The target is a DUF3958 family protein from Enterococcus rivorum, possibly a single domain of it. The binder is a nanobody, whose three binding loops are CDR1, CDR2 and CDR3. Nothing here rests on binding measurements: every structure and effect is a prediction.

Target sequence: MKADREKEEYRFRSMITRAQEDQELNKRRQRNLQEQQEEIYIVAQKEQQLYAETISYAEEGERGYFQESMDESQWLSRKIQEELSKQQEALQGGYRNLMKQEEELLFQRQKRWQGEESNES

Starting nanobody: QVQLQESGGGLVQAGGSLRLSCAASGSISSFFLSGWYRQAPGKEREFVAAIINEVVTIYADSVKGRFTISRDNAKNTVYLQMNSLKPEDTAVYYCAVSQGRIIQFDYWGQGTQVTVSS

The site is helical and spans two stretches of the target, Leu33 to Tyr51 and Ser69 to Gln87. It mixes nonpolar residues, including Ile40, Val43, Leu76 and Ile80, with charged ones such as Glu39, Glu47 and Glu83. Numbering is sequential along each chain and follows no antibody scheme. Each variant is compared with the parent sequence, the best design so far, and all substitutions are in the binder.

Problem: What does changing isoleucine 102 to glycine in CDR3 do?

Solution: Predicted affinity rises sharply, and the variant becomes the parent sequence. Ile102 lies against the target's Ala44, Leu76 and Ile80, whereas glycine only grazes Val43 and Glu47. Removing the side chain may let the loop settle differently: binder Ile103 leaves target Tyr51 and Glu72 for Ala44, and binder Arg101 forms a salt bridge with target Glu39.

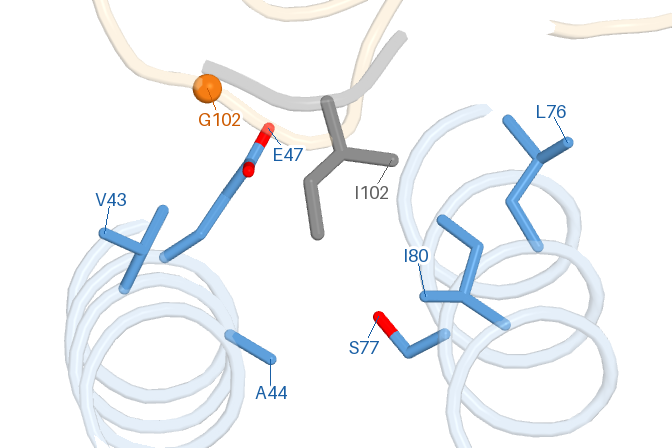
Isoleucine 102 to glycine, with the old side chain gray, the new residue orange and target residues, including Ala44, Leu76 and Ile80, blue. Each close-up shows one of several predicted models, with close polar atoms joined by dashes; the description keeps to bonds found in a majority of the models.

Problem: How does valine 56 to isoleucine in CDR2 fare alongside phenylalanine 105 to threonine in CDR3?

Solution: The pair is predicted to destabilize the complex and is dropped. Position 56 keeps target Leu84 but loses Glu83, while the small, polar threonine gives up phenylalanine's contact with Leu76. Either loss could be responsible.

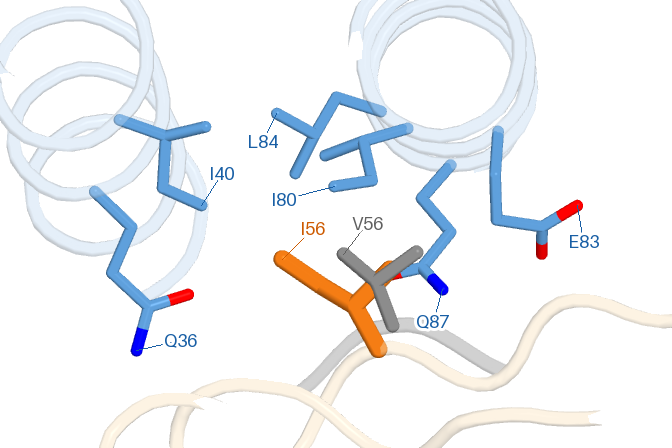
Valine 56 to isoleucine, with target Ile80, Glu83 and Leu84.

Problem: What about isoleucine 58 to tryptophan in CDR2 with isoleucine 103 to histidine in CDR3?

Solution: Predicted affinity falls, so the parent sequence stays. Tryptophan touches the same target residues as Ile58: Lys79, Ile80 and Glu83. Histidine loses target Leu76 but reaches Ile40 and Val43 and hydrogen-bonds to Ser77. A polar ring may suit this largely nonpolar patch poorly, though the tryptophan could equally be the cause.

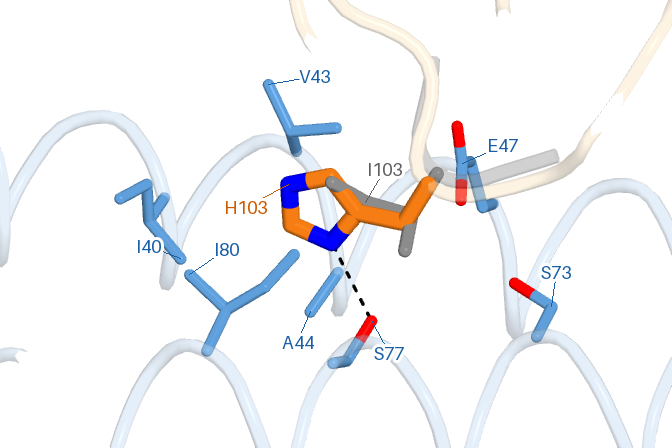
Isoleucine 103 to histidine, with target Ile40, Val43, Ser77 and Ile80.

Problem: Does glutamine 99 to alanine in CDR3 matter?

Solution: Predicted affinity holds steady, and glutamine stays. Neither side chain makes a lasting contact with the target.

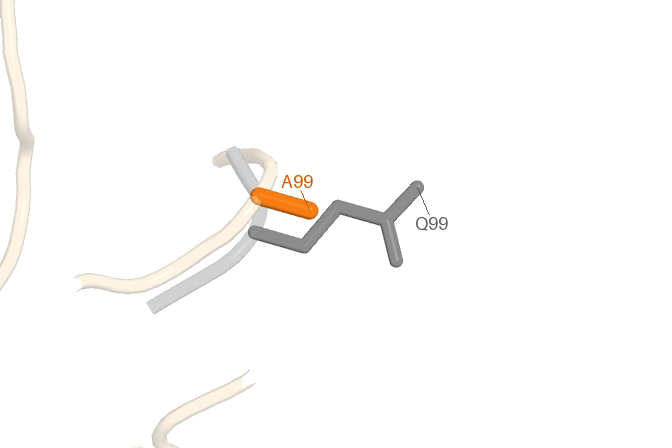
Glutamine 99 to alanine, with no target residue near enough to draw.

Problem: What follows from isoleucine 58 to valine?

Solution: The modelled complex is about as stable as before, and isoleucine remains. Valine still reaches the target's Lys79, Ile80 and Glu83, so a slightly shorter nonpolar side chain seems sufficient.

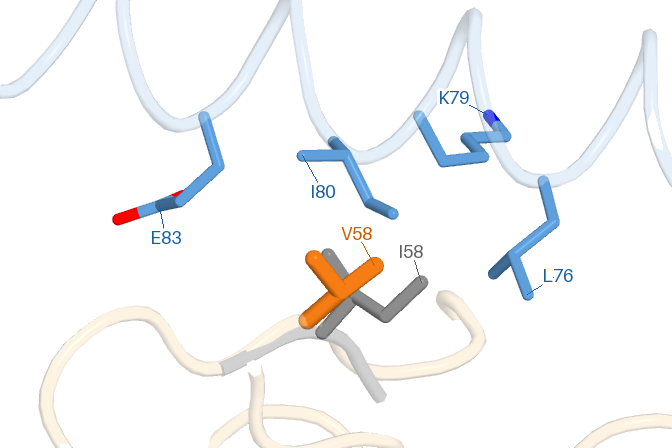
Isoleucine 58 to valine, with target Lys79, Ile80 and Glu83.

Problem: How do leucine 33 to glycine in CDR1 and isoleucine 52 to tyrosine in CDR2 act together?

Solution: They are predicted to stabilize the complex, and both enter the parent sequence. Binder Leu33 only brushes target Leu76, so glycine sacrifices little. Tyrosine keeps target Ile80 and lets go of Ile40, which binder Phe32 now contacts. The glycine may make room for the ring, but this variant cannot divide the credit.

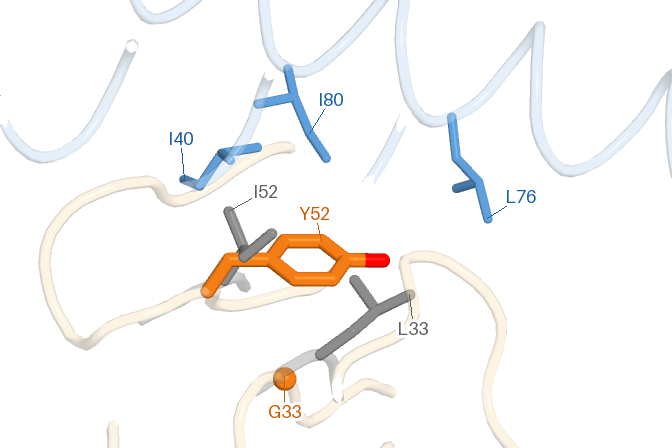
Leucine 33 to glycine and isoleucine 52 to tyrosine, with target Ile40, Leu76 and Ile80.

Problem: What happens on changing arginine 101 to aspartate in CDR3?

Solution: Predicted affinity hardly moves, and arginine stays. The salt bridge to target Glu39 disappears, and aspartate merely skims Val43. The bridge apparently contributes little, as is common for charge pairs exposed to water.

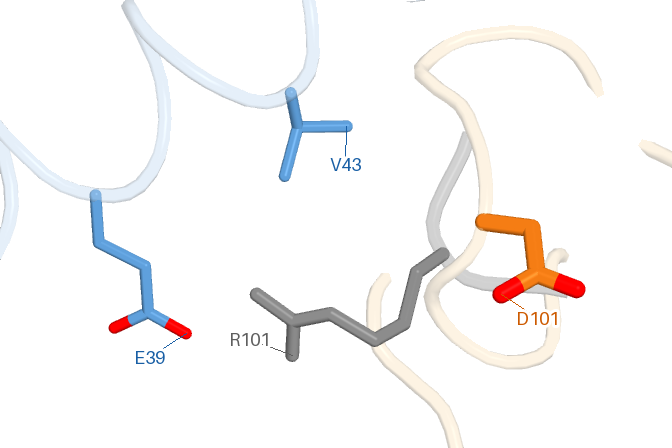
Arginine 101 to aspartate, with target Glu39 and Val43.

Problem: And tyrosine 52 to aspartate?

Solution: Predicted affinity falls steeply, and the variant is discarded. Tyrosine rests on target Ile80, but with aspartate the binder cannot be placed reliably. Burying a charge beside that nonpolar residue is a plausible cost.

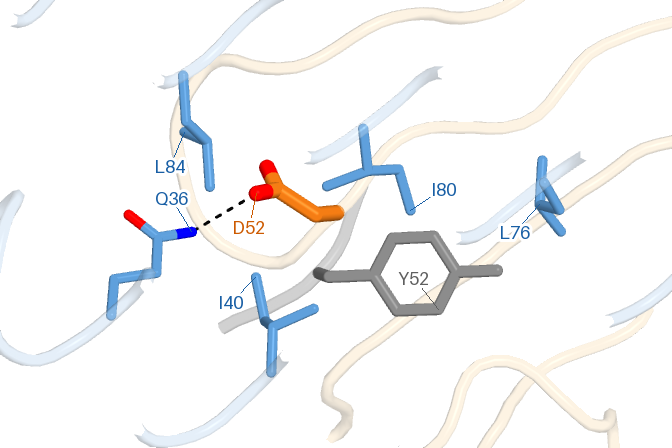
Tyrosine 52 to aspartate, with target Ile40, Leu76 and Ile80.

Problem: What is the effect of isoleucine 58 to glutamate?

Solution: This substitution is predicted to destabilize the complex severely and is not kept. Isoleucine lies against target Lys79 and Ile80, while the glutamate variant has no dependable binding arrangement. Any attraction to Lys79 is presumably outweighed by lost nonpolar contact or repulsion from target Glu83.

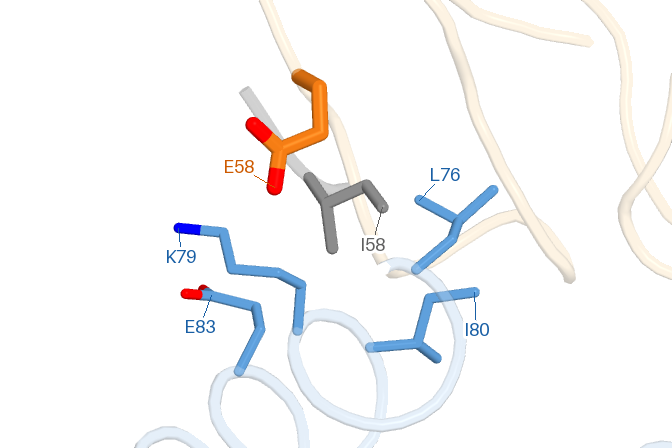
Isoleucine 58 to glutamate, with target Lys79, Ile80 and Glu83.

Problem: Where does threonine 57 to isoleucine in CDR2 lead?

Solution: Predicted affinity is essentially unchanged, and threonine remains. Both side chains make only glancing contact with target Glu83, leaving the extra hydrophobicity little to act on.

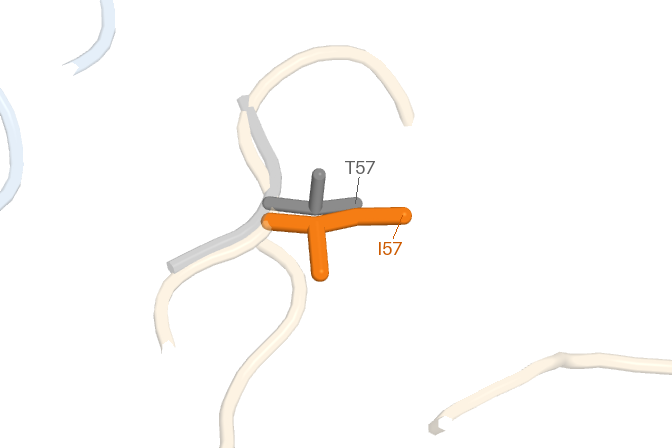
Threonine 57 to isoleucine, with no target residue close enough to show.

Problem: How does tyrosine 52 to leucine compare?

Solution: Predicted affinity falls, so tyrosine stays. Leucine still touches target Ile80, but binder Val56 loses that residue and binder Ile103 loses target Val43. The broad ring may support the surrounding packing better.

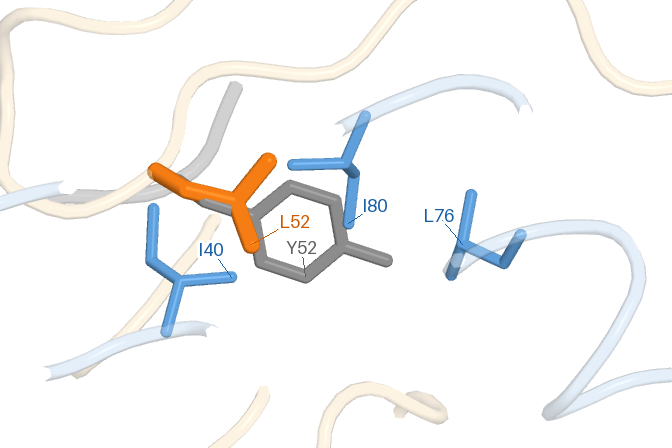
Tyrosine 52 to leucine, with target Ile40, Leu76 and Ile80.

Problem: What if tyrosine 52 to isoleucine is combined with glycine 102 to isoleucine?

Solution: A large fall in predicted affinity rules out this return to two starting residues. Ile52 adds target Ile40, and Ile102 meets Ile40, Val43 and Ala44, while binder Ile103 loses Val43. The result fits the earlier preference for glycine at 102, although both substitutions may contribute.

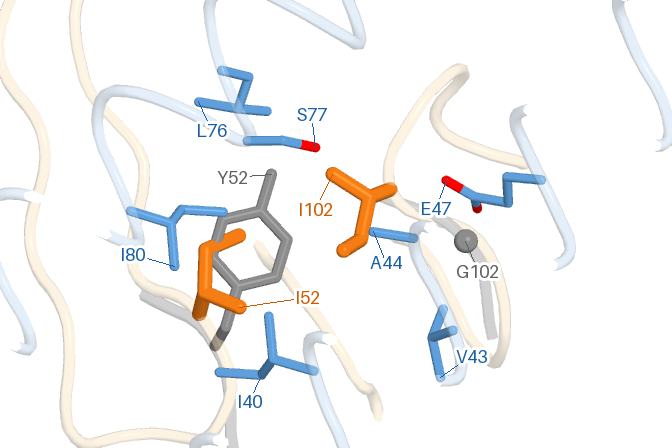
Tyrosine 52 to isoleucine and glycine 102 to isoleucine, with target Ile40, Val43, Ala44 and Ile80.

Problem: What comes of tyrosine 52 to methionine?

Solution: It is predicted to destabilize the complex and is set aside. Methionine preserves the contact with target Ile80. The binder's Arg101 salt bridge goes, but losing it earlier made little difference, so the contacts offer no clear explanation.

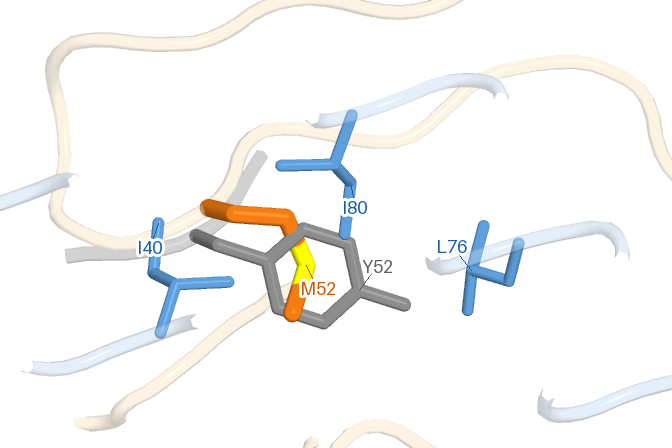
Tyrosine 52 to methionine, with target Ile40, Leu76 and Ile80.

Problem: How about tyrosine 52 to arginine?

Solution: Predicted affinity falls markedly, and tyrosine is retained. Arginine reaches target Ile40 as well as Ile80, but binder Phe32 loses Ile40 and Val43, and binder Asn53 loses its hydrogen bond to target Glu39. Taken with aspartate, this suggests that the spot disfavors either charge.

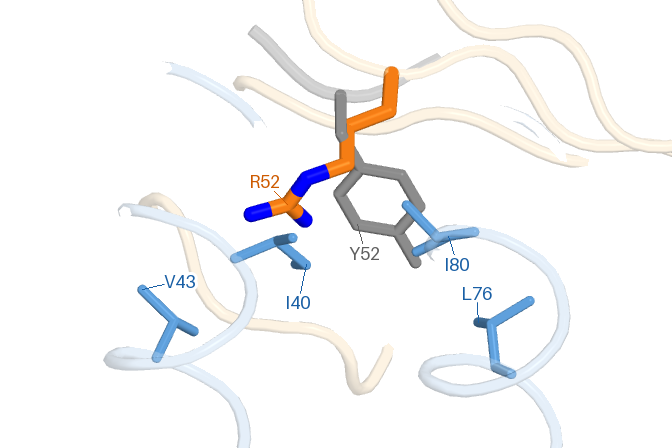
Tyrosine 52 to arginine, with target Ile40, Val43 and Ile80.

Problem: What does glutamine 104 to leucine in CDR3 do?

Solution: Predicted affinity rises, and leucine joins the parent sequence. Glutamine hydrogen-bonds to target Tyr51 and the backbone of Ser69. Leucine trades those bonds for packing against both residues and Glu72, while keeping contact with Ser73 and its own backbone bond to Glu47. Covering this surface seems worth more than polar bonds that compete with water.

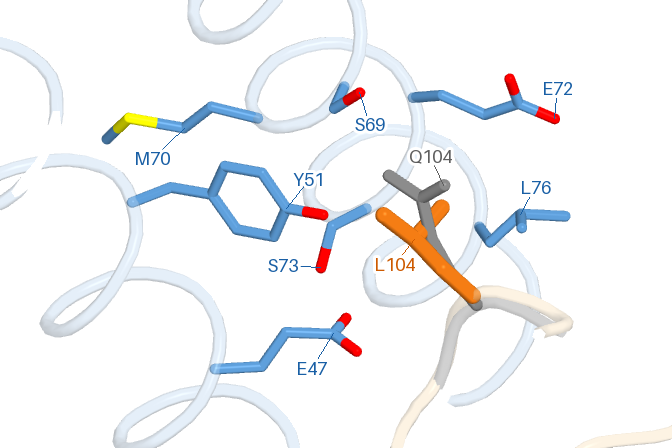
Glutamine 104 to leucine, with target Glu47, Tyr51, Ser69, Glu72 and Ser73.

Problem: What results from phenylalanine 32 to leucine in CDR1 with isoleucine 103 to lysine?

Solution: The pair is predicted to destabilize the complex strongly and is rejected. Leucine keeps target Ile40 and Val43, but lysine abandons Ala44, Leu76, Ile80 and the backbone bond to Glu47, and the binder shifts position. The charged lysine is the likelier cause, though neither substitution is tested alone.

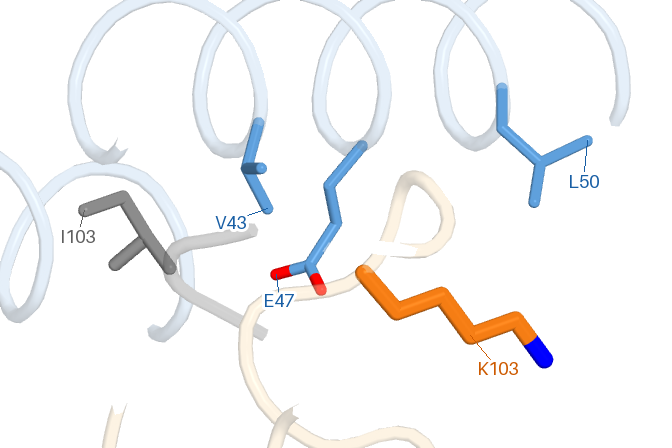
Isoleucine 103 to lysine, with the old binder overlaid on the new pose and target Val43, Glu47 and Leu50.

Problem: What changes with asparagine 53 to leucine in CDR2?

Solution: Predicted affinity stays level, and asparagine is kept. Hydrogen bonds to target Gln36 and Glu39 give way to packing against those residues and Ile40, apparently an even trade.

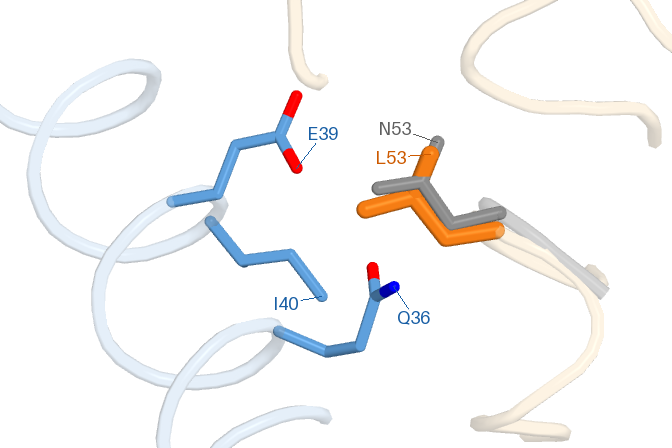
Asparagine 53 to leucine, with target Gln36, Glu39 and Ile40.

The best design carries leucine 33 to glycine, isoleucine 52 to tyrosine, isoleucine 102 to glycine and glutamine 104 to leucine. Its predicted affinity is far above that of the start, and its interface is modelled with confidence.

Final nanobody: QVQLQESGGGLVQAGGSLRLSCAASGSISSFFGSGWYRQAPGKEREFVAAIYNEVVTIYADSVKGRFTISRDNAKNTVYLQMNSLKPEDTAVYYCAVSQGRGILFDYWGQGTQVTVSS

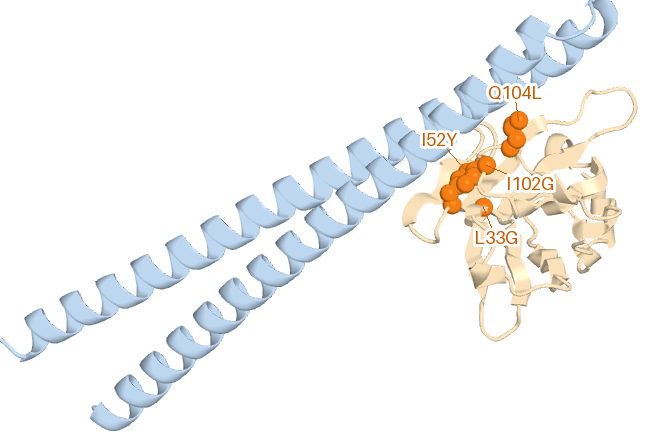
The final complex, with the target pale blue, the binder pale orange and side chains that differ from the start as orange spheres.

The predictions favor a binder that covers this target's nonpolar surface. Around target Ile80, that means tyrosine at binder position 52, tested with glycine at 33, along with valine at 56 and isoleucine or valine at 58. Binder Phe32 covers target Ile40 and Val43, and the framework adds Phe47 against target Trp75 and Leu76, and Tyr37 against Glu72.

In CDR3, the predictions favor glycine at 102, isoleucine at 103 against target Val43, Ala44, Leu76 and Ile80, and leucine at 104 beside target Tyr51. The backbones of 103 and 104 both hydrogen-bond to target Glu47. Binder positions 53, 57, 99 and 101 tolerate the substitutions tried. The choices to avoid are a charge at 52, glutamate at 58, a bulky isoleucine at 102 and, less certainly, polar or charged side chains at 103.